# An antibody Fv against a DUF433 domain-containing protein

The target, a DUF433 domain-containing protein from an Acidobacteriota bacterium: MTLSDIPGGLQEWFEQTPDVLQGKLRIRGSRISVEQVLELVESGVSPSQIVESFPTINLPAISAVERLAASCGLRMLWFGARLRE

The starting Fv, with its heavy (H:) and light (L:) chains each numbered sequentially: VH: QVQLVQSGAEVKKPGASVKVSCRASGYTSGYSLFSWVRQAPGQGLEWMGWIVAALDMTDYSQKLQGRVTMTTDTSTNTVYMELRTLQSDDTAVYYCARNIRWRSRSGKLEHKQVWGQGTTVTVSS VL: DVVMTQSPLSLPVTLGQPASISCRSSQSLLDVFGTTYLNWFQQGPGQSPRRLIYKASNRDSGVPDRFSGSGSGTDFTLKISRVEAEDVGVYYCMQSSYGPNTFGGGTKVEIK

In silico complex, binder last:
């Protein structure tokens, strides 16, 4: 997924550059990828605990990740494909 | 299927350290979360902390902060928990646990938590 | 830390009958996104724990449907619709909404 694939109301929360996390989509101003946040949430780590562990992100940013996943089905595609093997 | 196999029982003196391993067999992703839980004899469960493999991300219980370190070796799918400056009240069975997810043949996303067999650590003077 | 209080401490049950275990948190477990991270575990004699319920009401894979979780806010319930012999052991609730994760004190279920 690239930044241009993101709904316009959500793009401001994210960034993507080749030199950070090998170009993975990430929360703006952080080194935490969207994939990493989704993995944590699906593993049972609450948003409050994520913010405690990653001071460069906040609850609104995690909300943006969850809204992105809901609109694009990312949670199902990312984890389903990787875990079946 | 995923299994967690822990290292064997340990007997330690007060002041020593112990390092317990937890190896995941079967296929795992690089973003697996492992939890550590301990249980003193005749007592309830106590959460110690968690580690996200591949991210080196940890969170520890405040009670154990400064004495516990959790690490990973992704090449062997192994998580380690080291507890330092052992006291007699650190005598317990130590468990690792891991969440797994998969898509069933019907397309349903399944969730399961897998537990290791436990490692008994005895701290005696 | 969030304190989790279970009741009863000991629950004698009759095979084939329903059973219910309560868990109360010292603060609401509903996070800002409307999710409640309340988990239920069972530990049989001499065994590792196993998770039964995550996010208040979702059964772990392979957990029989006679187990159900309910509740929100601060009050949570685990129900067994028809008790079987293998259901003996100690049951724990645990919250993972706010760090550190904290367990309840346990409820021992035994056949009377």
């Amino acid at each position: 997924m690239t930044l241009s694939d993101i709904p316009g109301g959500l793009q401001e929360w994210f960034e993507q550059t080749p030199d950070v996390l090998q170009g993975k989509l990430r929360i703006r101003g952080s080194r935490i990828s969207v994939e990493q946040v989704l993995e944590l949430v699906e593993s049972g780590v609450s948003p409050s605990q994520i913010v405690e562990s990653f001071p460069t992100i906040n609850l609104p940013a995690i909300s943006a990740v969850e809204r992105l996943a809901a609109s694009c089905g990312l949670r199902m595609l990312w984890f389903g494909a990787r875990l079946r093997e | 299927q995923v299994q967690l196999v822990q290292s064997g029982a340990e007997v330690k003196k007060p002041g020593a350290s112990v390092k317990v391993s937890c190896r995941a067999s079967g296929y795992t992703s690089g973003y697996s979360l492992f939890s550590w839980v301990r249980q003193a004899p005749g007592q309830g469960l106590e959460w110690m902390g968690w580690i996200v493999a591949a991210l080196d991300m940890t969170d520890y219980s405040q009670k154990l902060q400064g004495r516990v370190t959790m690490t990973t070796d992704t090449s062997t799918n192994t998580v380690y928990m080291e507890l330092r400056t052992l006291q007699s009240d650190d005598t317990a069975v130590y468990y690792c646990a891991r969440n797994i997810r998969w898509r069933s043949r019907s397309g349903k996303l399944e969730h399961k938590q897998v537990w290791g067999q436990g490692t008994t650590v005895t701290v005696s003077s | 830390d969030v304190v989790m209080t279970q009741s009863p401490l000991s629950l004698p049950v009759t095979l084939g009958q329903p059973a219910s275990i309560s868990c109360r948190s010292s603060q609401s477990l509903l996070d800002v996104f409307g999710t409640t991270y309340l988990n239920w575990f069972q530990q049989g004699p001499g065994q590792s724990p196993r998770r039964l319920i995550y996010k208040a009401s979702n059964r772990d894979s392979g957990v029989p449907d006679r187990f159900s979780g309910s509740g929100s806010g601060t009050d949570f319930t685990l129900k067994i619709s028809r008790v079987e012999a293998e259901d003996v052991g100690v049951y724990y609730c645990m919250q993972s909404s706010y760090g550190p994760n904290t367990f309840g004190g346990g409820t021992k279920v035994e056949i009377k």

All structures and effects described here come from computation, not from experiment.

## The third loops and the light-chain tyrosine

The first candidate swaps N to H at position H:99, R to S at H:101 and Y to Q at L:37. H:N99 hydrogen-bonds to the backbone of target S43, H:R101 forms a salt bridge with target E39, and L:Y37 rests on target G44, S46 and P47. (Unprefixed residues are always the target's.) Computed binding goes down, and the model cannot place the variant with confidence. No single swap can be blamed, and the starting Fv remains the working design.

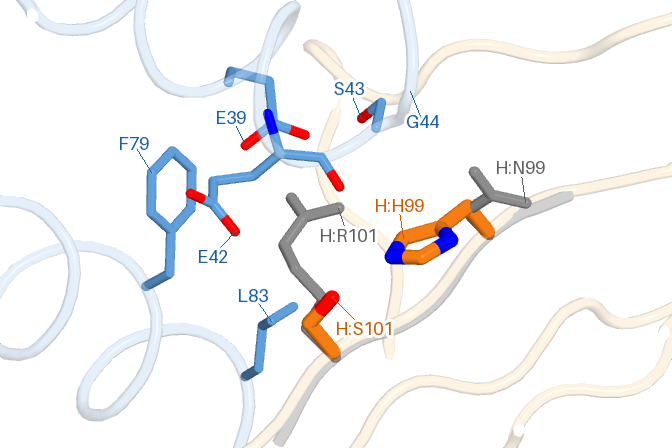
R to S at H:101 and N to H at H:99, overlaid on the earlier pose near E39, E42 and S43, with old side chains gray, new ones orange and target residues blue. Throughout, dashed lines are the polar contacts of just the one model drawn; the description keeps to bonds found in a majority of the models.

Next comes G to Y at position L:99 in CDR-L3, where the glycine only grazes Q49. This swap is predicted to weaken binding. No reliable pose emerges; perhaps a bulky, rigid ring fits poorly here, or the loop benefits from glycine's flexibility.

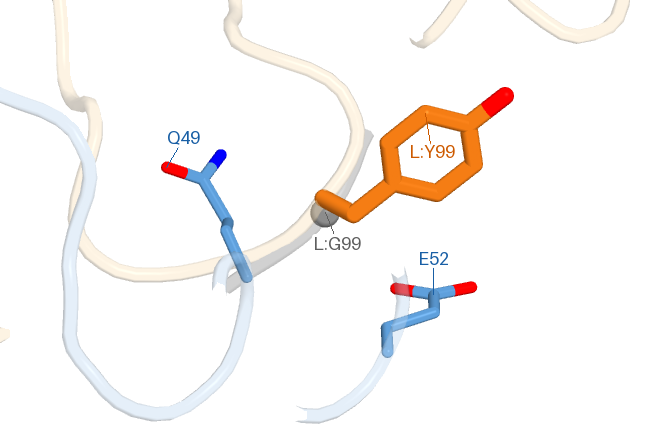
G to Y at L:99, with target Q49 and E52.

R to E at position H:101 reverses the charge of the CDR-H3 residue that pairs with E39 and packs against E42. The candidate is less likely to bind, by the model, and its placement is uncertain. A carboxylate facing these glutamates probably turns attraction into repulsion.

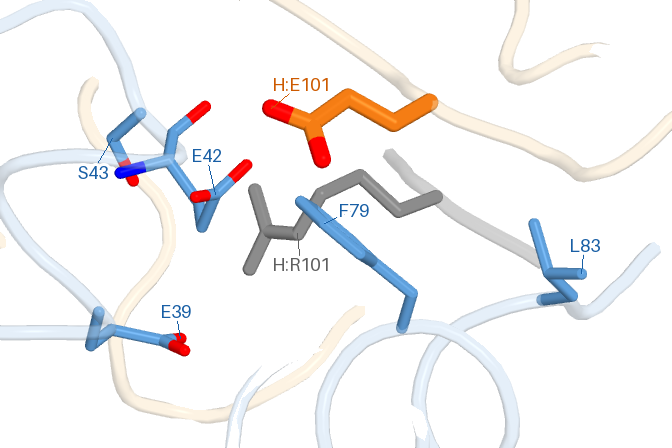
R to E at H:101, with target E39, E42 and S43.

In CDR-L1, Y to H at position L:37 puts a smaller, more polar ring where tyrosine covers G44, S46 and P47. The swap is expected to reduce affinity. With no dependable pose, the reason is an inference: a glycine and a proline offer a surface that suits a broad aromatic face, which histidine may cover less well.

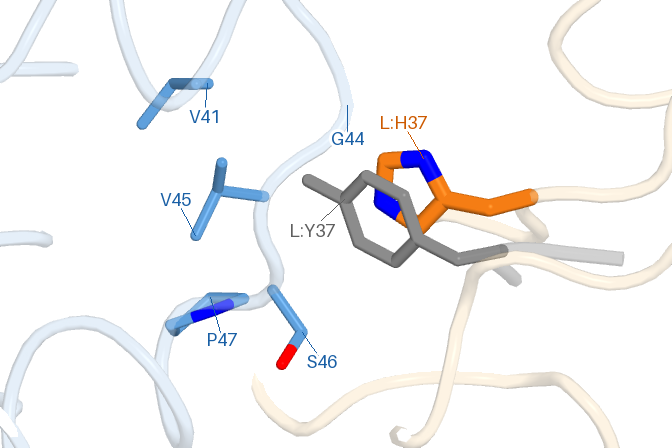
Y to H at L:37, with target G44, V45, S46 and P47.

Y to T at position L:37 keeps a hydroxyl but removes the ring from that same surface. Computed binding falls, again without a settled pose. A hydroxyl on a short side chain seems no substitute for tyrosine's reach and area.

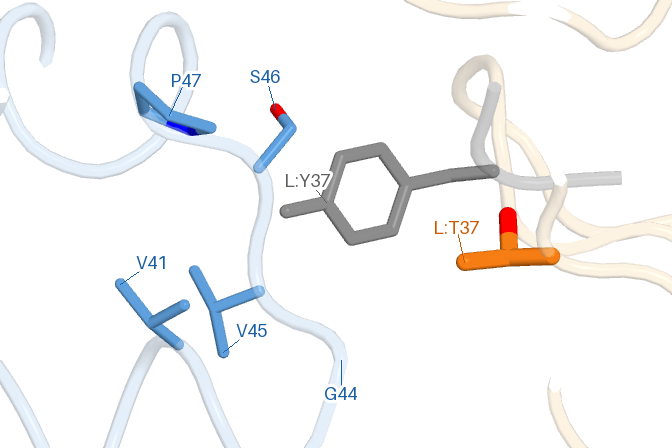
Y to T at L:37, with target G44, V45, S46 and P47.

## CDR-H2 and the surrounding loops

L to M at position H:55 alters a CDR-H2 residue that packs against Q36. The swap is predicted to strengthen binding. Methionine keeps Q36 and also reaches L40 and F54, while H:Y27 gains contact with R82. The longer, unbranched side chain probably settles into a hydrophobic patch that leucine falls short of. This candidate becomes the working design.

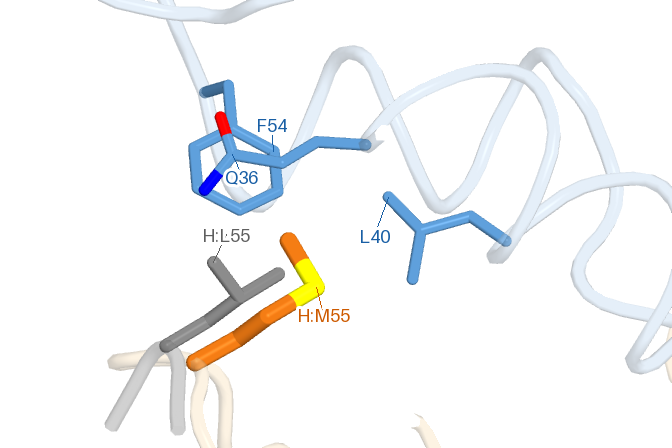
L to M at H:55, with target Q36, L40 and F54.

The next candidate combines M to D at position H:55, W to F at H:102 and H to Y at H:111. The methionine lies on Q36, L40 and F54, the tryptophan on L83 and R84, and the histidine just brushes E42. Computed binding drops sharply, and the complex cannot be modelled reliably. Burying aspartate against hydrophobic residues is a plausible cost, though the swaps are not separated.

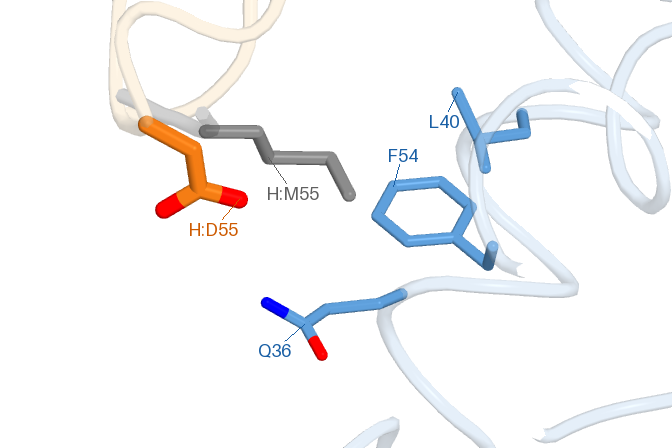
M to D at H:55, overlaid on the earlier pose with target Q36, L40 and F54.

Another makes L to F at position H:33, R to H at H:105 and V to M at L:32. H:L33 packs against S43 and V45, H:R105 forms a salt bridge with E85, and L:V32 scarcely meets L59. The variant is much less likely to bind, by the model. Its pose is unresolved, leaving crowding near S43 and a lost charge pair as possible causes.

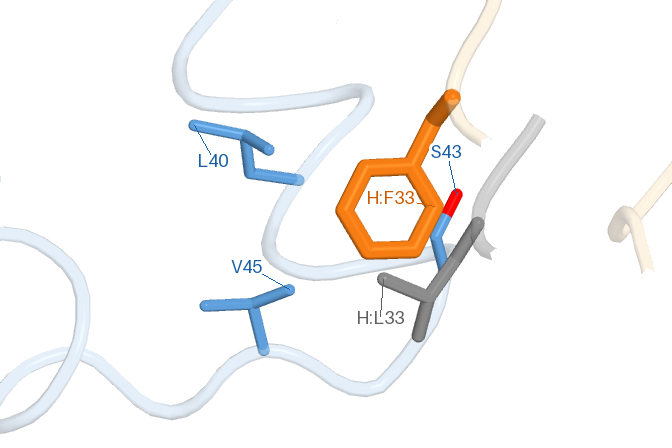
L to F at H:33, with target L40, S43 and V45.

R to L at position H:101 comes with R to N at H:105 and G to L at L:99. H:R101 pairs with E39 and hydrogen-bonds to S43 and the E42 backbone, H:R105 pairs with E85, and L:G99 skims Q49 and E52. Together the swaps are expected to reduce affinity greatly. No trustworthy pose is found, but neither arginine's replacement can form a salt bridge, which may explain part of the loss.

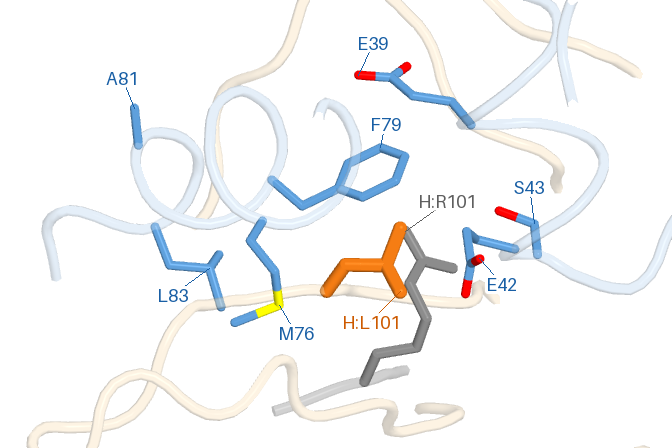
R to L at H:101, with target E39, E42, S43, M76, F79 and L83.

## Around the helix end at target E42 and S43

S to D at position H:32 changes a CDR-H1 residue with no lasting target contact. Computed binding goes up. The aspartate itself only grazes S43, but the H:Y31 backbone now hydrogen-bonds to S43, and H:H111 to E42, while a backbone bond from L:S96 to Q49 disappears. The benefit looks indirect, perhaps a repositioning of the loop. The working design takes on H:D32.

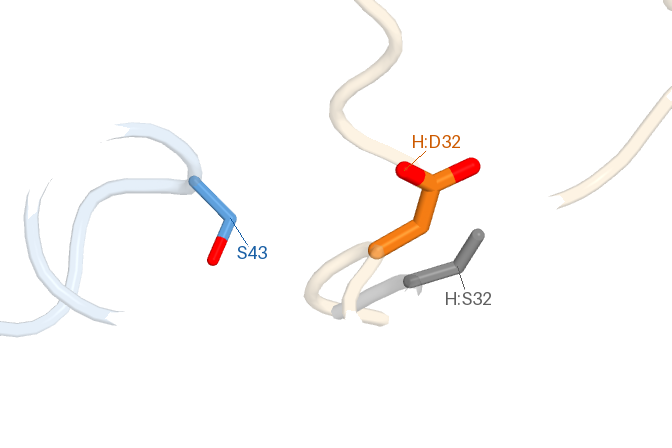
S to D at H:32, with target S43.

D to F at position H:32 then replaces that light touch on S43 with an aromatic side chain. The model makes this candidate less likely to bind. Phenylalanine finds no stable partner, and the H:Y31 and H:H111 hydrogen bonds vanish, although L:F33 gains contact with L59. Both bonds are absent with serine too, suggesting that aspartate supports its neighbours' geometry.

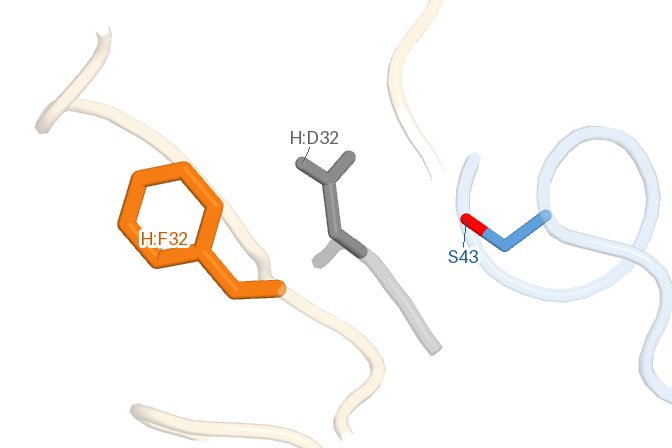
D to F at H:32, with target S43.

The following candidate carries L to Q at position H:33, Y to F at L:37 and N to R at L:101. The leucine packs against S43, the tyrosine against S46 and P47, and the asparagine hydrogen-bonds to Q49. A large weakening of binding is predicted. The model settles on no clear arrangement, so the cost of losing only the tyrosine hydroxyl remains unknown.

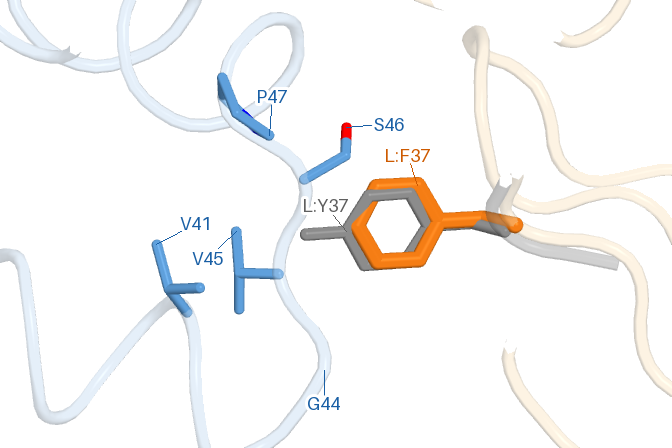
Y to F at L:37, overlaid on the earlier pose with target G44, V45, S46 and P47.

H to Y at position H:111, now on its own, replaces the histidine that hydrogen-bonds to E42. Computed binding is essentially unchanged. Tyrosine keeps the bond and adds packing against E42, so either polar ring seems to serve. This hints that the earlier loss involving this swap came from its companions. The working design keeps histidine.

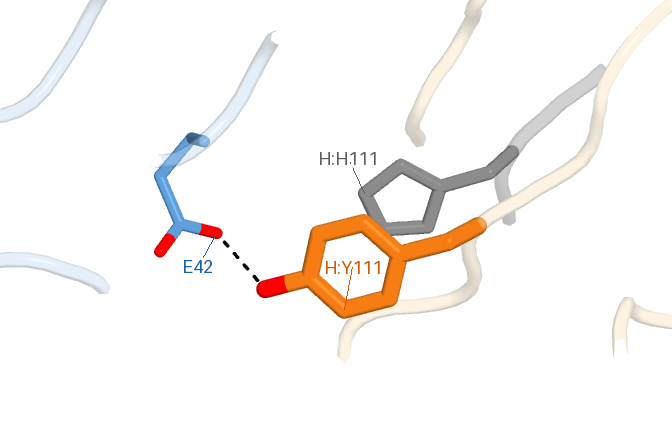
H to Y at H:111, with target E42.

## Along target S46 to Q49

I to V at position H:100, D to Q at L:31 and A to V at L:56 arrive together. Only L:D31 meets the target, lightly, at P47. The combination is expected to enhance affinity. L:Q31 packs against S46 and P47 and hydrogen-bonds to both the backbone and side chain of S48. L:V32 now lies against P47, L59 and S63, while L:F33 leaves S63.

Glutamine's extra length and its amide, which both donates and accepts hydrogen bonds, plausibly suit this exposed start of a helix. Neither new valine makes steady contact, but indirect effects cannot be excluded. All three swaps enter the working design.

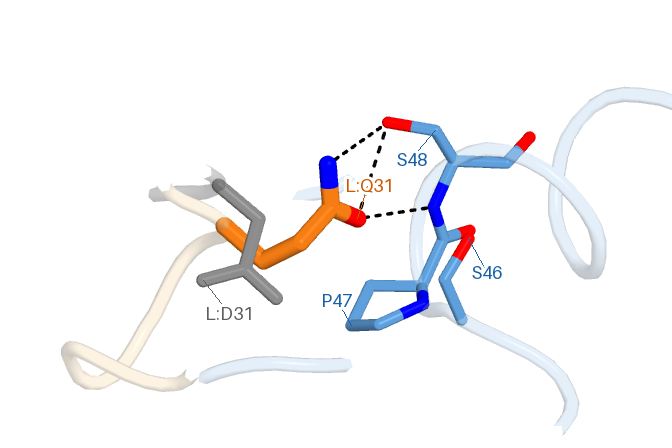
D to Q at L:31, with target S46, P47 and S48.

L to I at position H:33 is joined by Y to F at L:37 and N to P at L:101. H:L33 touches S43, L:Y37 spans G44 through P47, and L:N101 hydrogen-bonds to Q49. Computed binding goes down steeply, with no credible pose. Proline lacks asparagine's amide and may distort CDR-L3, though the milder-looking swaps could also contribute.

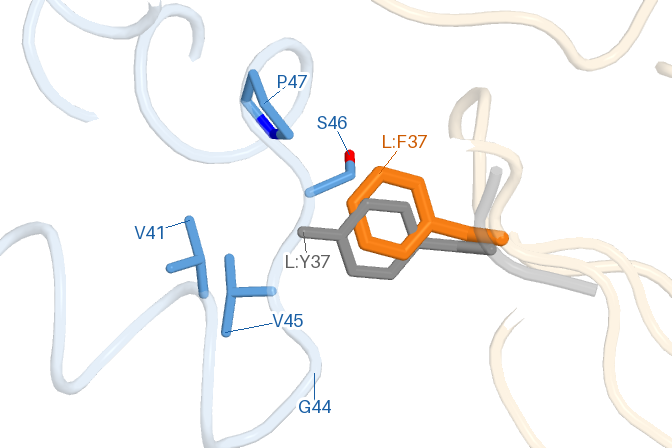
Y to F at L:37, overlaid on the earlier pose with target G44, V45, S46 and P47.

A further candidate swaps N to T at position H:99, L to P at H:109 and G to K at L:99. H:N99 bonds to the S43 backbone, H:L109 packs against F79, and L:G99 sits at the edge of Q49. The set is predicted to weaken binding.

H:T99 merely packs against S43, H:P109 meets M76 instead of F79, and L:K99 lies along Q49 and E52. H:Y31 trades its backbone bond to S43 for contacts with K24 and E35, and H:W50 shifts from Q49 to L40, which H:V52 leaves. The new contacts apparently fail to repay the lost bonds to S43, and the working design stands.

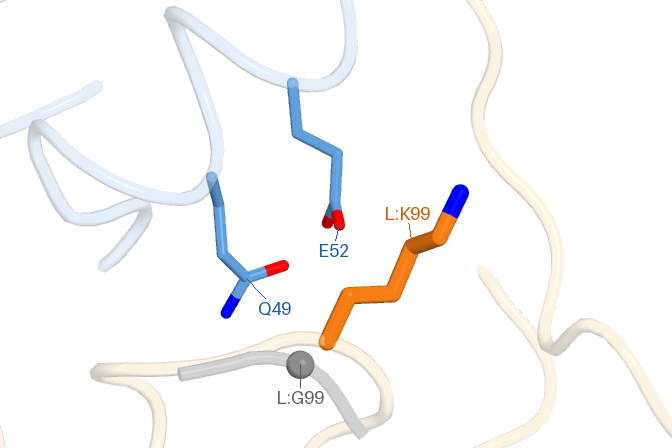
G to K at L:99, with target Q49 and E52.

## What the target asks of a binder

The best design carries H:D32, H:M55, H:V100, L:Q31 and L:V56. It has a confidently modelled interface and is predicted to bind far more strongly than the starting Fv.

Its sequence: VH: QVQLVQSGAEVKKPGASVKVSCRASGYTSGYDLFSWVRQAPGQGLEWMGWIVAAMDMTDYSQKLQGRVTMTTDTSTNTVYMELRTLQSDDTAVYYCARNVRWRSRSGKLEHKQVWGQGTTVTVSS VL: DVVMTQSPLSLPVTLGQPASISCRSSQSLLQVFGTTYLNWFQQGPGQSPRRLIYKVSNRDSGVPDRFSGSGSGTDFTLKISRVEAEDVGVYYCMQSSYGPNTFGGGTKVEIK

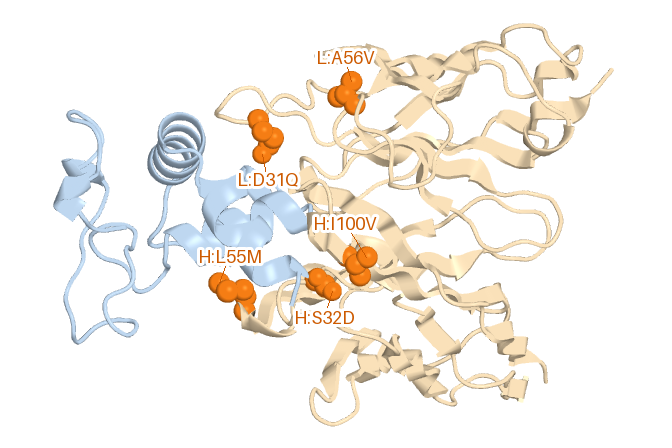
The final complex, with the target pale blue, the binder pale orange and side chains that differ from the start as orange spheres.

Against the helix bearing E39, E42 and S43, the predictions favor a positive charge at H:101, a hydrogen-bonding ring at H:111 and aspartate at H:32, which seems to help H:Y31 bond to S43. Beside it, L40 and F54 suit flexible hydrophobic side chains, with H:M55 joining H:M57.

Along G44 to Q49, they favor tyrosine at L:37 and, with less direct evidence, glutamine at L:31. H:L33, H:N99 and L:N101 also contact the target and are prudent to keep, although they are changed only in combinations.

The predictions disfavor an acid at H:101, smaller polar residues at L:37, phenylalanine at H:32 and tyrosine at L:99. They also caution against replacing several established contacts at once, since the computed gains come from positions where the old residue touches the target little or not at all.